Reading a nanobody interface on a heavy-metal-associated domain

A leucine in a loop of the target, a heavy-metal-associated domain-containing protein, lies against a cluster of side chains on the starting nanobody. Nearby, a target helix presents positively charged arginines, so the site mixes hydrophobic surface with charge.

Target sequence: MAGMTTRATRVLLGVRGMTRDAGERVAAHLRALPGVLQATPDDGQIEVHYDPSQHTVMDLVRAVRAQGFLAGML

Starting nanobody: DVQLVESGGGLVQPGGSLRLSCVASGFSVSDYVTGWVRQAPGKGLEWVSEIETSGSTYYADSVKGRFAISRDNAKNTLYLQMNRLKPEDTAVYYCARGEDDYNDLQYAGQGTQVTVSS

The two are predicted to dock like this:
Amino acid sequence: MAGMTTRATRVLLGVRGMTRDAGERVAAHLRALPGVLQATPDDGQIEVHYDPSQHTVMDLVRAVRAQGFLAGML
Amino acid sequence: DVQLVESGGGLVQPGGSLRLSCVASGFSVSDYVTGWVRQAPGKGLEWVSEIETSGSTYYADSVKGRFAISRDNAKNTLYLQMNRLKPEDTAVYYCARGEDDYNDLQYAGQGTQVTVSS
Repeated sequence: MAGMTTRATRVLLGVRGMTRDAGERVAAHLRALPGVLQATPDDGQIEVHYDPSQHTVMDLVRAVRAQGFLAGML
Repeated sequence: DVQLVESGGGLVQPGGSLRLSCVASGFSVSDYVTGWVRQAPGKGLEWVSEIETSGSTYYADSVKGRFAISRDNAKNTLYLQMNRLKPEDTAVYYCARGEDDYNDLQYAGQGTQVTVSS
């Protein structure tokens, strides 16, 4: 199924108490992960486009939590 | 019905160690993701660590290599071993039960105060 293996999946992560500056740093960290195509912070959330063959949603949640944030999938 | 009771906090010098305990009731610690969050004075909640049902452990970068989460299923108890403590670790520590796919660890107790001061 060649046409389905590279399609990005979108998820919205909720992040408690994230300031705008912290959101930009977290998004930059996520974009640095292999298979993350876009990460865009907005008002306590991060919209992530990623290759689901490389990550689960929980991998992304854990990357945000590793920065000290309470985070989960919306 | 679900209750988590933290203990083991105290005053310690920088470089010292403490072991926090969290006794759970109303659920088995082996069946849920459980972990620790903390709140420093005047700050928001900070995620610290979790242990999955599989036993896999995860840590915030700020504590990785210094803190170790564990559990004792027979005692239904979660632990946080805190080594090489820094003043930045000063906080109230809460244990909580989390959901696999969602947001915050659940808070059930009053927390235990850890103060790291010279």

All structures and outcomes here come from calculation, and none has been measured in an experiment. Residues are numbered sequentially along each chain, not by an antibody scheme.

At the start, binder Val37, Leu45, Trp47 and Asp104 surround that leucine, target Leu70. Binder Glu50 and Glu52 form salt bridges with target Arg65 and Arg62, respectively, and binder Asp61 hydrogen-bonds to target Ala66 and Gln67. Each trial edits the best binder so far, called the template, and is compared with it.

What does Y58E do to the starting design?

Prediction: Computed binding goes down sharply. Binder Tyr58 rests against target Arg62, and with glutamate there the model finds no reliable placement for the nanobody. An acid might seem a natural partner for arginine, but the result suggests that a broad ring suits this spot better than an opposite charge.

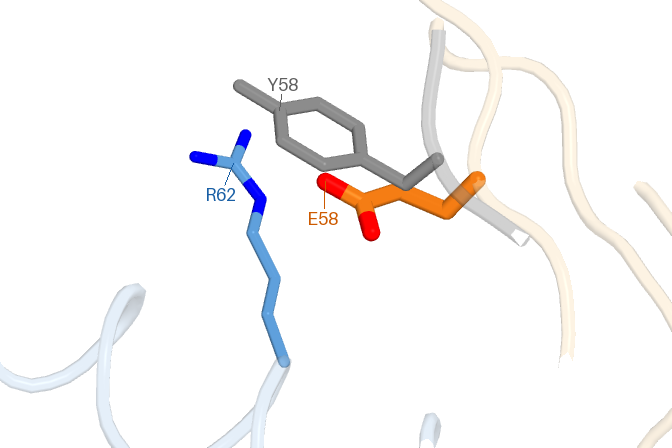
Y58E beside target Arg62, with the old side chain in gray, the new one in orange and the target in blue. Here and below, any dashes link polar atoms that lie close in one sampled model; the text goes by what most predictions agree on, which may be fewer bonds.

How does the neighboring edit Y59N fare?

Prediction: It is disfavored by the calculation. Binder Tyr59 only grazes target Ala66, yet the asparagine variant has no dependable bound structure. So light a contact does not explain the loss.

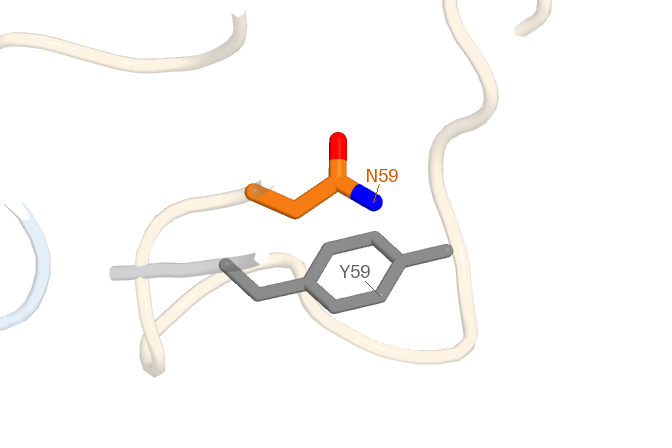
Y59N, with no target residue near enough to draw.

What happens when D101I and Y102F are made together?

Prediction: The modelled interaction gets weaker. Binder Asp101 brushes target Met73, whereas Ile101 brushes target Leu70. Binder Tyr102 is only in light contact, while Phe102 lies against target Gly14, Arg16, Leu70, Ala71 and Gly72 and makes a backbone hydrogen bond to that arginine. Removing the aspartate's charge may outweigh the added packing, but the two edits cannot be separated.

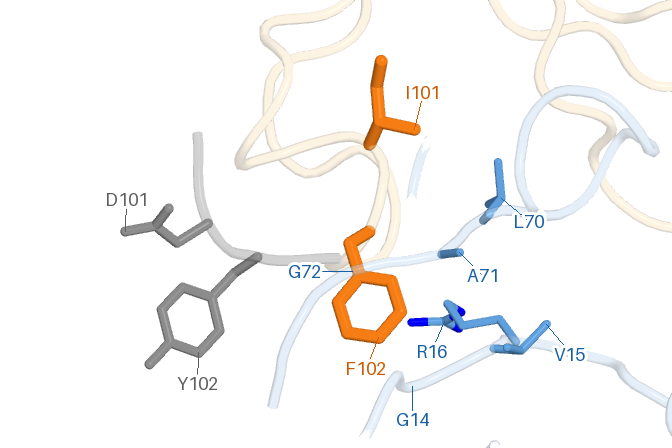
D101I and Y102F with target Gly14, Arg16, Leu70, Ala71 and Gly72.

What is the effect of N103I?

Prediction: By the model, this variant is far less likely to bind. Binder Asn103 has no steady target contact, and the isoleucine variant cannot be placed with confidence. The contacts offer no explanation, though a side chain branched so near the backbone might distort the binder's loop.

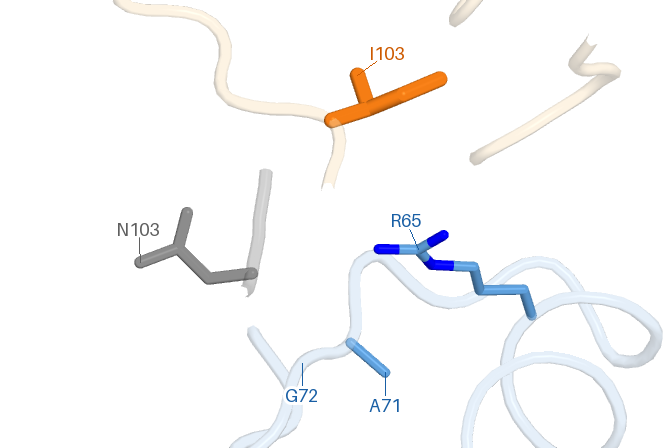
N103I near target Arg65, Ala71 and Gly72.

How do Y102W and D104E compare with the template, still the starting design?

Prediction: Computed binding goes up, and both edits are carried forward. Where binder Tyr102 skims target Arg65, Gly72 and Met73, Trp102 presses on target Arg65 and Leu70. Binder position 104 leaves target Leu70 and, as glutamate, just reaches target Arg16. A larger ring on the leucine and an acid nearer an arginine both make chemical sense, so either edit could contribute.

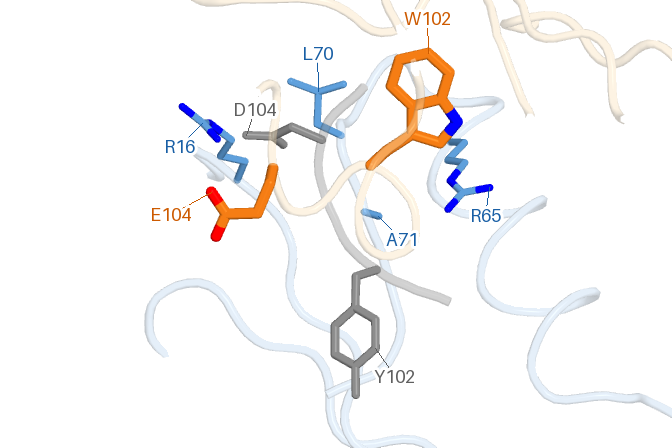
Y102W and D104E with target Arg16, Arg65, Leu70 and Ala71.

What does N103Q do to this template?

Prediction: The calculation favors it, and Gln103 joins the template. Binder Asn103 by now has a backbone hydrogen bond to target Arg16. Glutamine keeps it and adds packing against target Gly14 and Gly72, while binder Leu105 gains contact with target Leu70. The extra methylene probably helps it reach the surface that these glycines leave open.

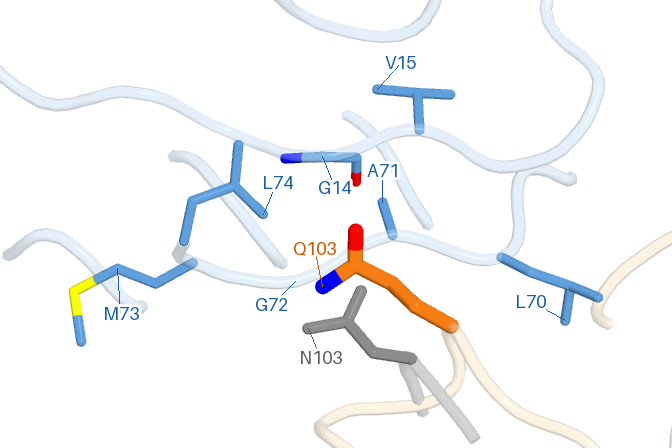
N103Q with target Gly14, Val15 and the stretch from Leu70 to Leu74.

What follows from D101P?

Prediction: The variant is predicted to bind more weakly. In this template, binder Asp101 forms a salt bridge with target Arg65, lies against target Gly72 and hydrogen-bonds to the backbone of target Met73. Proline has no carboxylate for those polar bonds and makes only glancing contacts. Binder Trp102 gains target Gly14 and Leu74, but binder Gln103 loses its packing on the glycines.

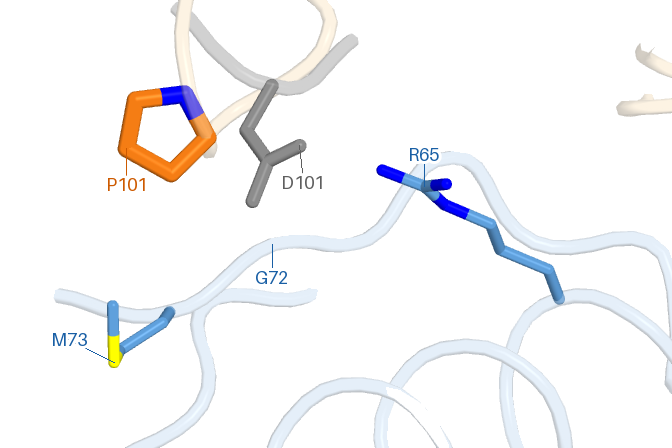
D101P with target Arg65, Gly72 and Met73.

How does the pair Y58K and Y59R fare?

Prediction: The modelled interaction gets much weaker. In the template, binder Tyr58 both packs against and hydrogen-bonds to target Arg62, and binder Tyr59 grazes target Ala66. The variant has no trustworthy bound arrangement. Lost rings and positive charge beside an arginine are both plausible causes.

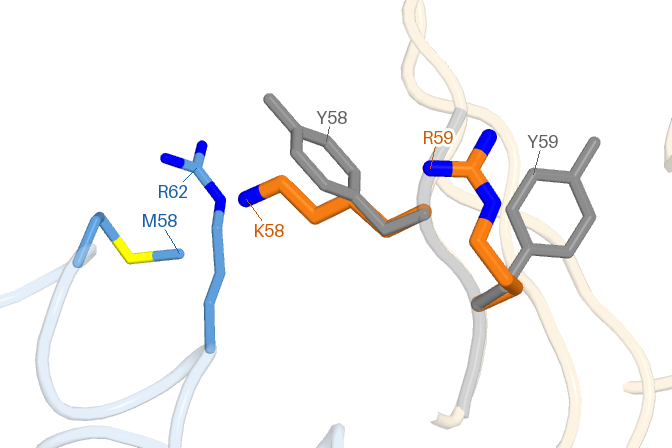
Y58K and Y59R with target Met58 and Arg62.

What about Y58L on its own?

Prediction: It is strongly disfavored by the calculation. Without binder Tyr58 against target Arg62, the model again cannot settle on a complex. Leucine is hydrophobic but has no flat face, which suggests that hydrophobicity alone is not enough here.

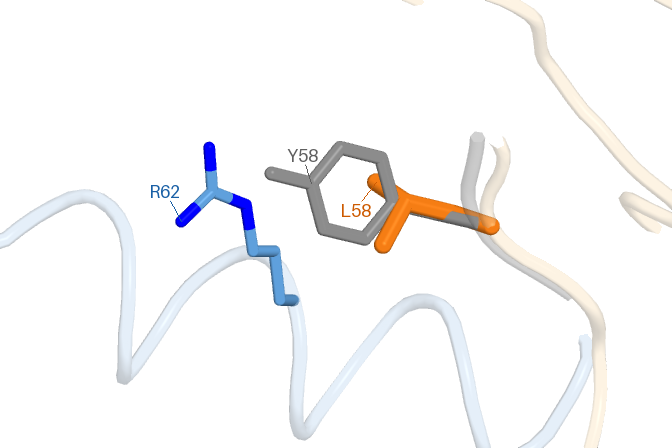
Y58L beside target Arg62.

What changes with Q103S?

Prediction: Computed binding goes down. Binder Ser103 only skims target Gly14, Arg16, Leu70 and Ala71, without glutamine's packing or the backbone hydrogen bond. Serine may be too short to fill the space. Further away, binder Tyr58 loses its hydrogen bond to target Arg62.

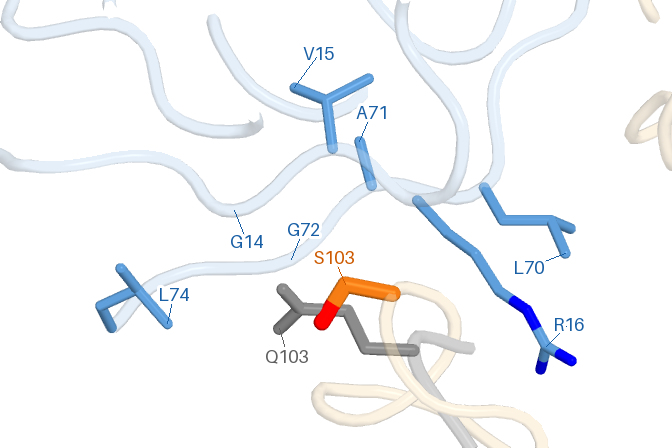
Q103S among target Gly14, Arg16, Leu70, Ala71 and Gly72.

How does the model respond to E50Q with Y58Q?

Prediction: The pair is predicted to bind far more weakly. It removes the charge that binder Glu50 offers target Arg65 and the ring that binder Tyr58 lays on target Arg62, and no convincing complex results. Glutamine supplies neither feature, though each edit's share of the loss is unknown.

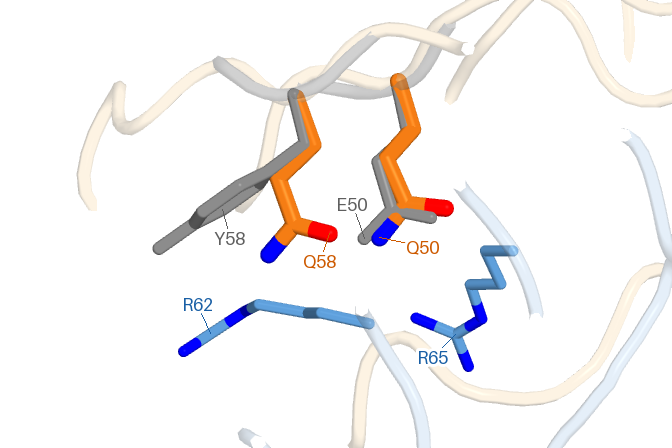
E50Q and Y58Q with target Arg62 and Arg65.

What do E50R and L105D do together?

Prediction: Computed binding drops steeply, and the nanobody's position becomes uncertain. Binder Arg50 puts a like charge where glutamate pairs with target Arg65. Binder Asp105 replaces a leucine that rests on target Arg16 and Leu70. Repulsion, lost hydrophobic packing or both may be responsible.

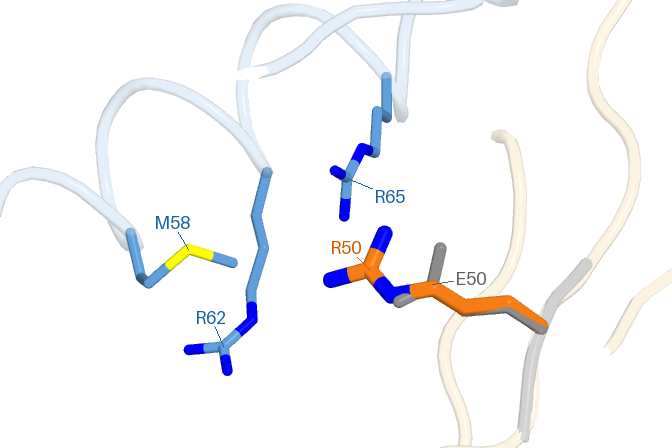
E50R with target Met58, Arg62 and Arg65.

What if S28T accompanies Q103S?

Prediction: This variant is less likely to bind, by the model. Binder position 28 makes no lasting target contact as either residue, while binder Ser103 merely brushes target Arg16. Binder Trp47 and Leu105 lose their packing on target Phe69 and Leu70, respectively, and the hydrogen bond from binder Tyr58 to target Arg62 goes too. Since Q103S is also disfavored alone, it is the likelier cause.

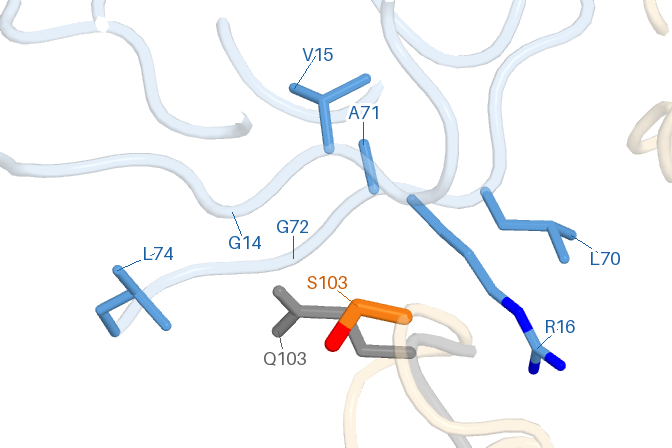
Q103S with target Gly14, Val15, Arg16, Leu70 and Gly72.

Where does Y58F with Q103L leave the design?

Prediction: The modelled interaction gets stronger, and both edits enter the template. Binder Phe58 still lies against target Arg62 without a hydrogen bond, so the hydroxyl appears dispensable. Binder Leu103 only grazes target Arg16, but other contacts shift. Binder Trp102 gains target Gly14 and Arg16, and binder Val37 gains target Leu70, while binder Asp101 and Leu105 give up packing on target Gly72 and Leu70. The benefit may come from this rearrangement, and neither edit can be credited alone.

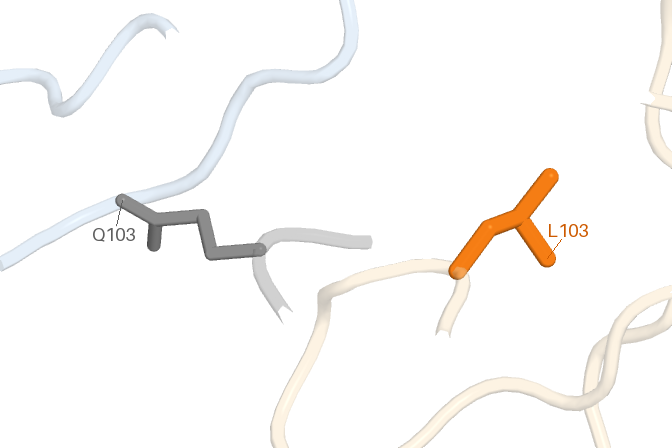
Q103L, with no target residue close enough to be shown.

What is the outcome of Y59W with W102E?

Prediction: The calculation disfavors the pair by a wide margin and yields no reliable complex. Binder Tyr59 makes only slight contact with target Ala66, whereas binder Trp102 covers target Gly14, Arg16, Leu70, Ala71 and Gly72. A glutamate probably cannot replace that broad surface, although Y59W may also contribute.

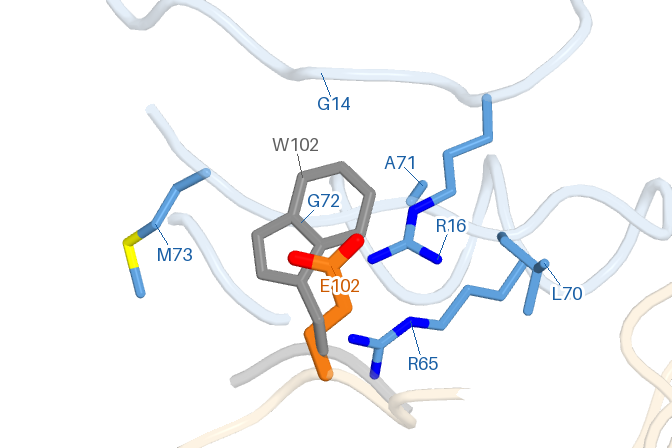
W102E with target Gly14, Arg16, Arg65 and the stretch from Leu70 to Met73.

How do D101G and L103Y fare together?

Prediction: By the model, the variant is much less likely to bind, and its placement is unresolved. Glycine removes the side chain that links binder Asp101 to target Arg65 and the backbone of target Met73, and may loosen the loop. Tyrosine adds bulk where binder Leu103 just reaches target Arg16. Either change could matter.

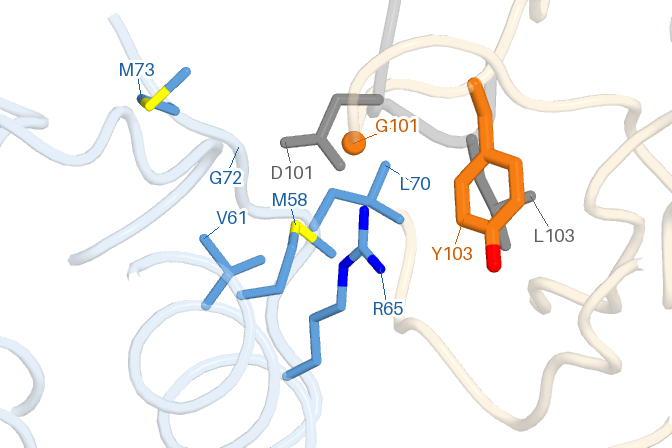
D101G and L103Y with target Met58, Val61, Arg65, Leu70, Gly72 and Met73.

The best design overall differs from the start by Y58F, Y102W, N103L and D104E. It is predicted to bind much more tightly than the starting nanobody, and its interface is modelled with confidence.

Final nanobody: DVQLVESGGGLVQPGGSLRLSCVASGFSVSDYVTGWVRQAPGKGLEWVSEIETSGSTFYADSVKGRFAISRDNAKNTLYLQMNRLKPEDTAVYYCARGEDDWLELQYAGQGTQVTVSS

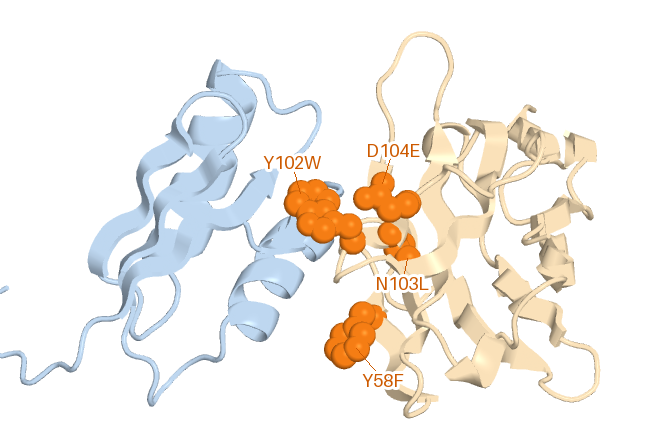
The whole final complex, with the target pale blue, the binder pale orange and the side chains that differ from the start as orange spheres.

The predictions favor a binder that covers target Leu70 with hydrophobic side chains and meets the target's arginines with acids and aromatic rings. Binder Val37, Leu45, Trp47 and Trp102 supply the cover, with Trp102 also spreading over the neighboring target strands. Binder Glu50 and Asp101 pair with target Arg65, binder Glu52 with target Arg62, and binder Glu104 with target Arg16. Binder Trp47 and Asp61 add backbone hydrogen bonds to target Gly68 and Ala66, although no trial tests them.

On the binder, the calculation prefers an aromatic ring at 58, aspartate at 101 and tryptophan at 102 alongside glutamate at 104. Position 103 accepts glutamine, or leucine together with Phe58, while serine and isoleucine are disfavored where tried. The edits to avoid, by the model, are those that remove the rings at 58, 59 or 102, take the negative charge from 50 or 101, or set a positive charge beside the arginines of the target's helix.